The surface this antibody covers on its target, a TfoX/Sxy family protein from an Actinomycetes bacterium, is built mostly from helices and the loops beside them. It is rich in acidic side chains, with arginines and small patches of alanine and leucine among them.

Target sequence: MTDEPEAYRRLVEALLASDPAVSEAQMMGMPSLKLGSKMFGGLTGGHLVLRIGRGRAGELIESGRAKPFDPSGRDRPMKDWAMFPEPDDDWLALAEEAKGQTL

Starting antibody Fv, with heavy and light variable domains: VH: DVKLQESGGGLVQPGGSLKLSCAASGFTFSVDSMSWVRQTPEKRLEWVAYISGIGTVIYYPDTVKGRFTISRDNAKNTLYLQMNSLKEDTAMYYCARRPFSSGSSPGMEVWGAGTTVTVSS VL: DIQMTQSPSSLSASLGGKVTITCKASQDIYGYLAWYQHKPGKGPRLLIHYTSKLAPGIPSRFSGSGSGRDYSFSISNLEPEDIATYYCLQALPIRTFGGGTKLEIK

Co-folded model of the target and the binder:
Amino acid sequence: MTDEPEAYRRLVEALLASDPAVSEAQMMGMPSLKLGSKMFGGLTGGHLVLRIGRGRAGELIESGRAKPFDPSGRDRPMKDWAMFPEPDDDWLALAEEAKGQTL
Amino acid sequence: DVKLQESGGGLVQPGGSLKLSCAASGFTFSVDSMSWVRQTPEKRLEWVAYISGIGTVIYYPDTVKGRFTISRDNAKNTLYLQMNSLKEDTAMYYCARRPFSSGSSPGMEVWGAGTTVTVSS
Amino acid sequence: DIQMTQSPSSLSASLGGKVTITCKASQDIYGYLAWYQHKPGKGPRLLIHYTSKLAPGIPSRFSGSGSGRDYSFSISNLEPEDIATYYCLQALPIRTFGGGTKLEIK
Repeated sequence: MTDEPEAYRRLVEALLASDPAVSEAQMMGMPSLKLGSKMFGGLTGGHLVLRIGRGRAGELIESGRAKPFDPSGRDRPMKDWAMFPEPDDDWLALAEEAKGQTL
Repeated sequence: DVKLQESGGGLVQPGGSLKLSCAASGFTFSVDSMSWVRQTPEKRLEWVAYISGIGTVIYYPDTVKGRFTISRDNAKNTLYLQMNSLKEDTAMYYCARRPFSSGSSPGMEVWGAGTTVTVSS
Repeated sequence: DIQMTQSPSSLSASLGGKVTITCKASQDIYGYLAWYQHKPGKGPRLLIHYTSKLAPGIPSRFSGSGSGRDYSFSISNLEPEDIATYYCLQALPIRTFGGGTKLEIK
């Protein structure tokens, strides 16, 4: 079961309106975002997750701006992803960064 | 203790160029997105440039696109605005740190004190 | 670029009263709308983002609402420190401010 926060819906609508290569998908019950065939983001546990690259993800996590994305829950975070638990006006710009890393 | 300080403003003739700097301290500069915002003599606010933390996402409004270039040097904790072909660009120019959500260290929006650019013949 | 039409350009109201300011976008902005307070000699201060979310430390007498192209902002229980110019900002990537509303308290 997913309960999509309004902030995620607003992000998705803005992305779809601006980039025809972006599409929505479902990956094992998780709402997700794809650029062509490649997943670059999604929503898990009510939080935005983005595939933003290992270096950038590390910086954001170390600085406290993001949290590790650990979908297994076994302290095995996906190092090229980051989780953004609080809605932010900059989610759209962060999503644009993630798209660039996915190319 | 987050602090932003603009510099490089001054008097310039129409068609001239000027480069503004914004020195940052008290936060991890490379993480945060930054903007330049100006206040015109008519007291209107105009957003003029945006740059993401690593510099890969950049936006300009039509009024300055092609004339202004935002950049950052993360090693020097400094944001820049190169302004060319100056015309109706007289304003107080502010740099601003845009906050976003975080787990343990939420950002706060911070603005510099501003630097004045005057375009006059 | 997206144009923001802010109304009214000026307001006069009494202490303890309520004012409402509106902004209309030239196209859908998907709730990416913020409100700023700007006083002479100071940098702008973020009051509200995401249409209705209070920024940290902002009292609940400030409020915002809206969707699509149409947004409004209200201040209730007006205090002397609320004398300022107020701006909406559409916060999509190519950001634009409304023209501002100067608030005076009589």

Residues are numbered sequentially along each chain, not by an antibody scheme. Every structure and every effect on binding here is a computational prediction, not a measurement. Each mutant is compared with the parent sequence, meaning the best design so far.

## Heavy S105Y

Predicted binding is preserved under heavy S105Y. In CDR-H3, the serine makes a backbone hydrogen bond to target R65. The tyrosine also bonds to R65 and rests against target G64 and R65, while heavy S102 gains a backbone bond to target D88. The added contacts bring no clear advantage, so serine stays.

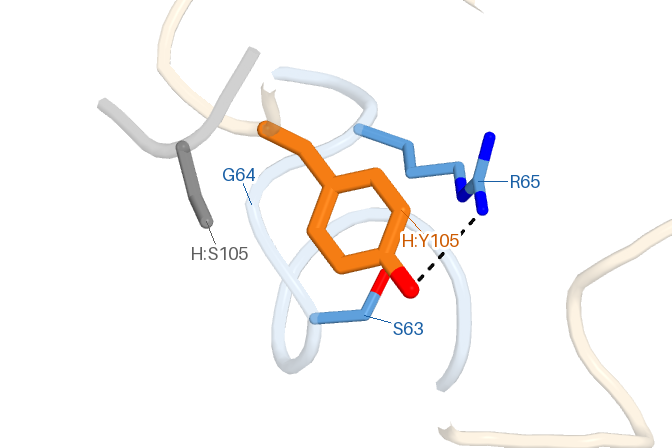
Heavy S105Y beside target S63, G64 and R65, with the old side chain gray, the new one orange and target residues blue. Each close-up shows one of several predicted models, with close polar atoms joined by dashes; only those that persist from model to model count as bonds in the text.

## Heavy V57H

With heavy V57H, binding is expected to drop sharply. This CDR-H2 valine lies against target E97, and the mutant cannot be placed reliably on the target. A larger, polar ring may fit poorly against that helix. Valine is kept.

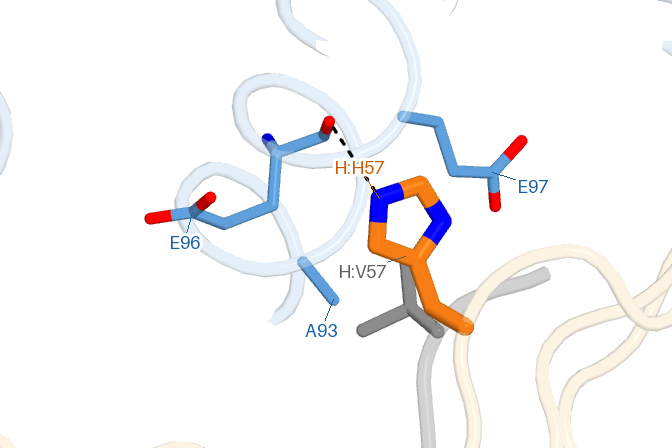
Heavy V57H with target A93, E96 and E97.

## Heavy V31S

Heavy V31S is predicted to make the antibody a much weaker binder. The CDR-H1 valine touches target E59 and R65 while its backbone bonds to target R56. Serine yields no trustworthy complex, perhaps because it cannot cover the nonpolar stems of those charged side chains. The parent sequence stands.

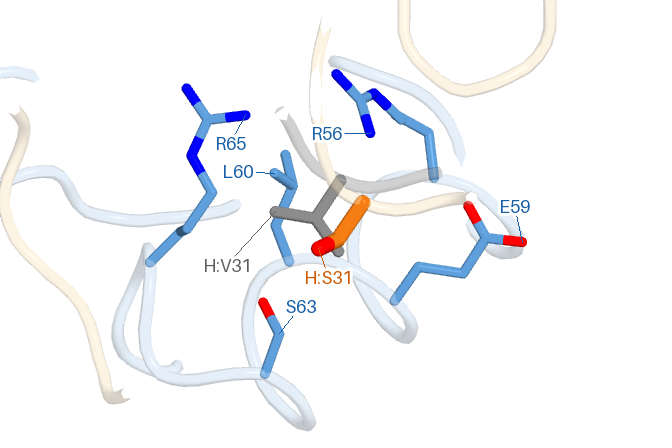
Heavy V31S with target R56, E59, L60, S63 and R65.

## Heavy Y59V and F100Y

Heavy Y59V with F100Y is likely very detrimental to modelled binding. In the parent sequence, heavy Y59 only grazes target E96, while heavy F100 in CDR-H3 sits against target R65 and D90. The mutant has no dependable binding geometry, and either substitution could be responsible. Both are dropped.

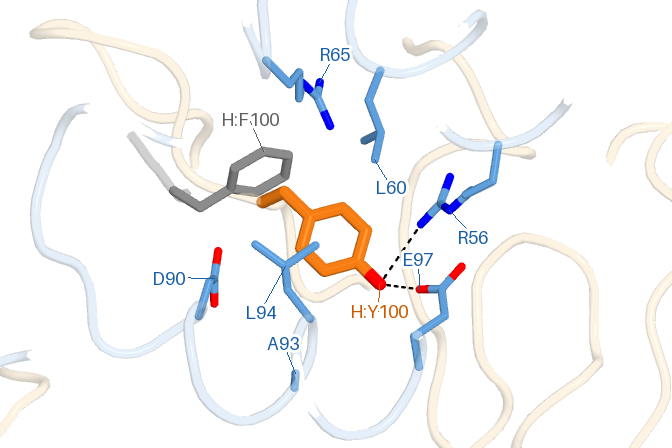
Heavy F100Y amid target residues including R65, D90 and L94.

## Heavy Y50R

Computed binding is severely impaired under heavy Y50R. This CDR-H2 tyrosine barely reaches target A93, so its contacts do not explain why the mutant's placement becomes uncertain. The ring may support the antibody's own loops, and it stays.

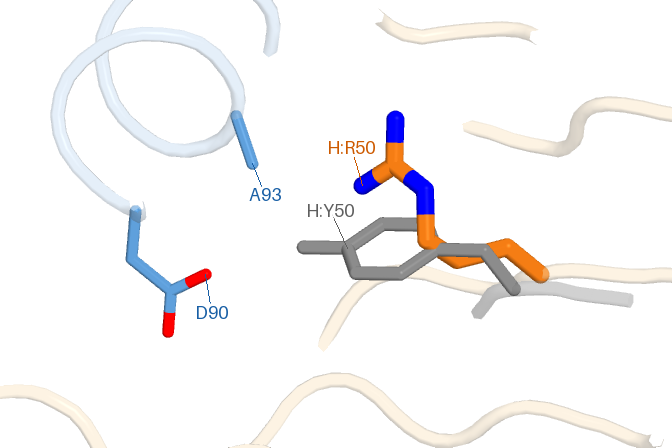
Heavy Y50R near target D90 and A93.

## Heavy F100L

With heavy F100L, binding is expected to increase. Phenylalanine lies against target R65 and D90, whereas leucine keeps R65 and reaches target L94. A smaller, branched side chain plausibly fits this nonpolar spot better than an aromatic ring. F100L joins the parent sequence.

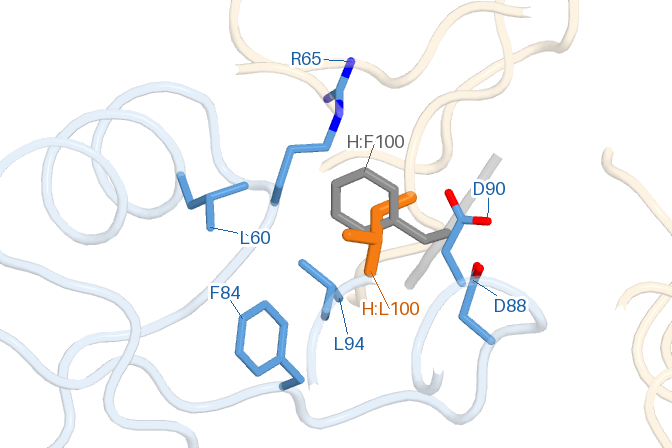
Heavy F100L with target L60, R65, F84, D88, D90 and L94.

## Heavy V57Y and R97D

Heavy V57Y with R97D is predicted to leave the antibody far less able to bind. Heavy V57 rests on target E96 and E97, and heavy R97 sits near the like-charged target R65. Reversing that charge looks attractive, yet no reliable complex emerges. A ring at heavy 57 may again be the trouble, though R97D is not tested alone. Neither is kept.

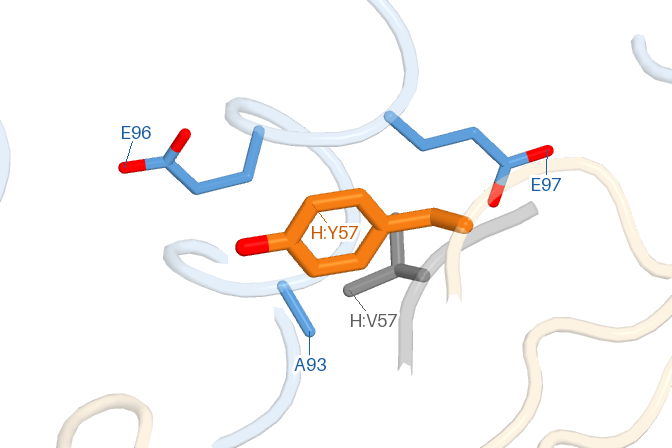
Heavy V57Y with target A93, E96 and E97.

## Heavy S33H and light L92I

Heavy S33H with light L92I is likely detrimental to computed binding. Heavy S33 has no consistent partner, while histidine bonds to target R56 and touches A93. Light L92 skims target A14 and L92, and isoleucine settles against the latter. These closer contacts do not account for the loss, and the pair is discarded.

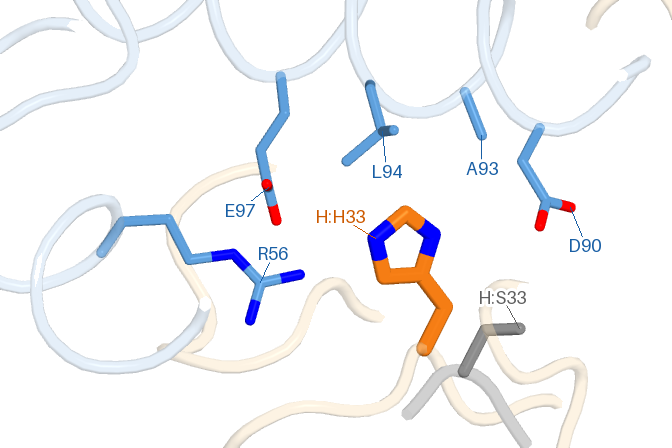
Heavy S33H with target R56, D90, A93, L94 and E97.

## Heavy G103L

Predicted binding is impaired under heavy G103L. The CDR-H3 glycine just brushes target E86, while leucine spreads across target K67, P85 and E86. The loop may need glycine's backbone freedom more than extra packing, so glycine remains.

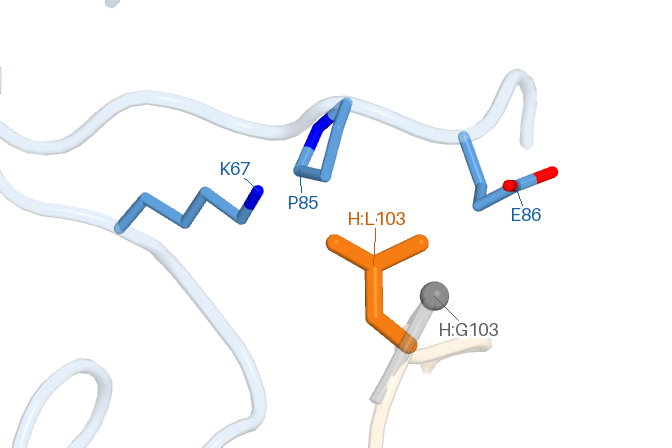
Heavy G103L with target K67, P85 and E86.

## Heavy V31I and S104G

With heavy V31I and S104G, binding is expected to rise. Isoleucine retains the backbone bond to target R56 and covers target E59 and R65, where the valine in the current parent sequence covers only R65. Heavy 104 stays peripheral, shifting from target G64 toward E86.

Nearby, heavy S102 gains a backbone-to-backbone hydrogen bond with target E86 and bonds to target D90 through both backbone and side chain. Glycine may let CDR-H3 settle while isoleucine fills more space, but their contributions cannot be separated. Both are carried forward.

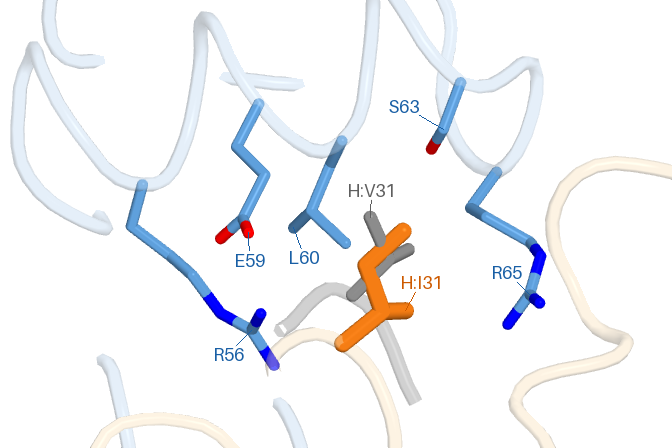
Heavy V31I with target R56, E59, L60, S63 and R65.

## Heavy S102T and light Y50H

Heavy S102T with light Y50H is predicted to make a far weaker binder. Threonine trades the serine's bonds to target E86 and D90 for packing and a hydrogen bond at target G64. In CDR-L2, histidine keeps the tyrosine's contacts with target A7, D88 and D89 and bonds to D89, but loses R10.

Other contacts shift too: heavy S33 gains a bond to target D90, while heavy S30 and Y59 lose theirs to target E59 and E96. Modest substitutions seem to unsettle much of the interface, and neither is adopted.

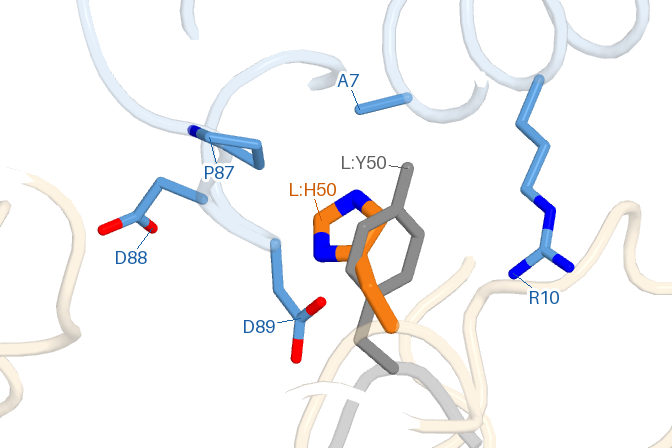
Light Y50H with target A7, R10, P87, D88 and D89.

## Light H49N and T51I

Light H49N with T51I is likely very harmful to modelled binding. Light H49, a framework residue, presses against target D89 and hydrogen bonds to it, while light T51 hardly meets target R10. The mutant cannot be positioned with confidence. The shorter asparagine may fail to reach D89, though T51I could contribute. The parent sequence is unchanged.

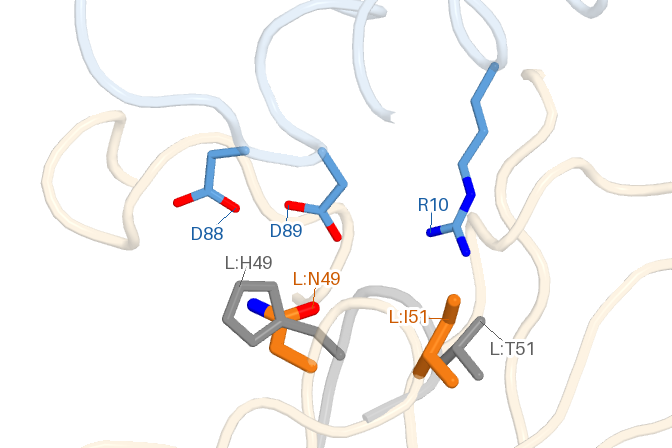
Light H49N and T51I, laid onto the earlier design's pose, with target R10, D88 and D89.

## Heavy I31S and G104S

Computed binding is greatly impaired under heavy I31S with G104S. Serine at heavy 31 gives up packing on target E59 and R65 and only grazes R56. Serine at heavy 104 brushes target S63 and G64 instead of E86. Heavy D32 loses its salt bridge to target R65, and heavy S102 loses its bond with target E86 and its side-chain bond to D90.

Heavy L100 gains contact with target R65, apparently too little to compensate. Together with V31S, this suggests that heavy 31 needs nonpolar bulk. Both substitutions are dropped.

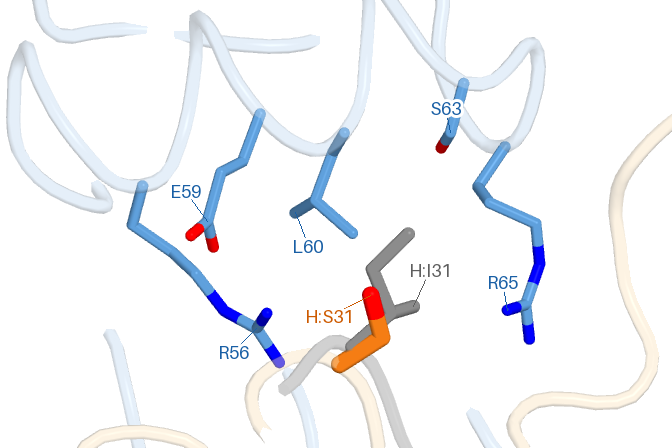
Heavy I31S with target R56, E59, L60, S63 and R65.

## Heavy S33E and I54S

With heavy S33E and I54S, binding is expected to strengthen. In CDR-H2, serine keeps the isoleucine's contact with target R56 and adds a hydrogen bond to target E97, so a hydroxyl may suit this charged patch. Heavy 33 goes from no consistent contact to a faint touch on target A93, leaving its role unclear. The two enter the parent sequence together, and neither can be credited alone.

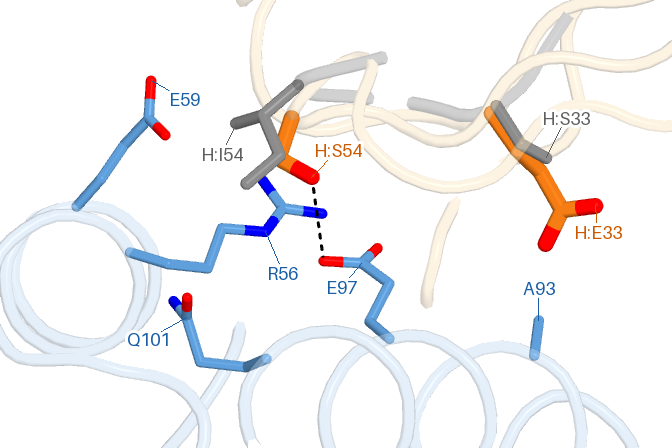
Heavy I54S and S33E with target R56, E59, A93, E97 and Q101.

## Heavy S54H and light T51A

Heavy S54H with light T51A is predicted to leave the antibody binding about equally well. Histidine stays against target R56 but bonds to and rests on target E59, giving up E97. Light 51 loses its faint contact with target R10. Heavy L100 and G103 gain backbone bonds to target R65, while heavy I31 leaves target S63. The exchanges may cancel out, and the parent sequence is retained.

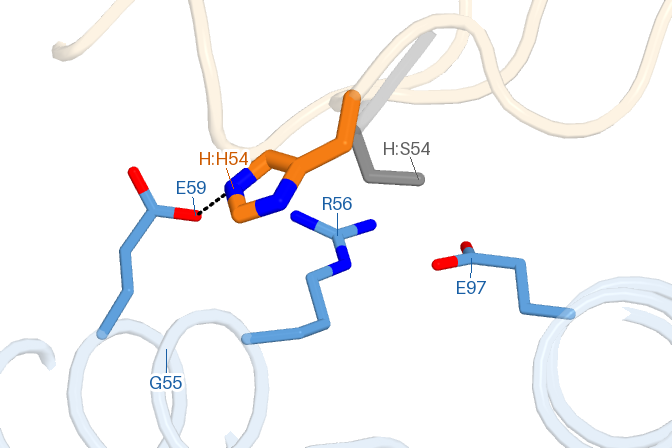
Heavy S54H with target G55, R56, E59 and E97.

## The resulting design

The best design carries heavy V31I, S33E, I54S, F100L and S104G, with the light chain unchanged. It is predicted to bind far better than the starting antibody, through a confidently modelled interface.

Final sequence: VH: DVKLQESGGGLVQPGGSLKLSCAASGFTFSIDEMSWVRQTPEKRLEWVAYISGSGTVIYYPDTVKGRFTISRDNAKNTLYLQMNSLKEDTAMYYCARRPLSSGGSPGMEVWGAGTTVTVSS VL: DIQMTQSPSSLSASLGGKVTITCKASQDIYGYLAWYQHKPGKGPRLLIHYTSKLAPGIPSRFSGSGSGRDYSFSISNLEPEDIATYYCLQALPIRTFGGGTKLEIK

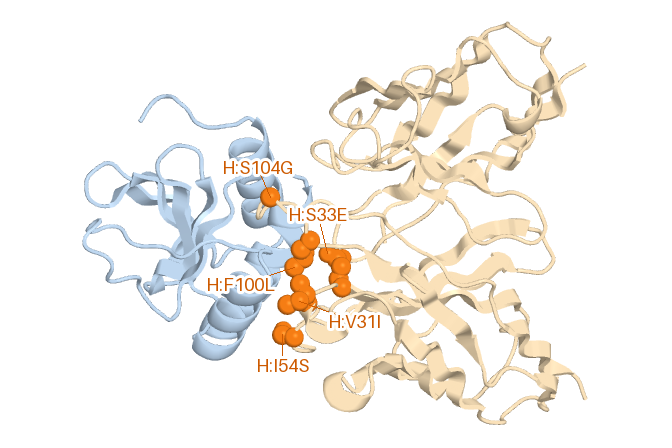
The whole final complex, with the target pale blue, the binder pale orange and side chains that differ from the start as orange spheres.

For this target, the predictions favor branched nonpolar side chains set among polar contacts. Isoleucine at heavy 31 covers target E59, L60, S63 and R65, next to the salt bridge from heavy D32 to R65. Leucine at heavy 100 meets target D90 and L94, and valine at heavy 57 lies on target E97.

Along the acidic stretches, they favor hydrogen bond donors and positive charges. Heavy S101 and S102, followed by flexible glycines, engage target E86, D88 and D90. Heavy S54, favored alongside heavy E33, bonds to target E97, though histidine also appears tolerated at heavy 54. Heavy R98 and light H49 hold target D89, and light K53 pairs with target D88. Light Y30, Y32 and Y50 supply aromatic cover for the target's first helix.

The predictions argue against serine at heavy 31, arginine at heavy 50, rings at heavy 57 and leucine at heavy 103. Paired substitutions also suggest caution at heavy S102, light H49 and light Y50. Avoid adding bulk merely to touch more of this surface, since extra contacts repeatedly fail to improve predicted binding.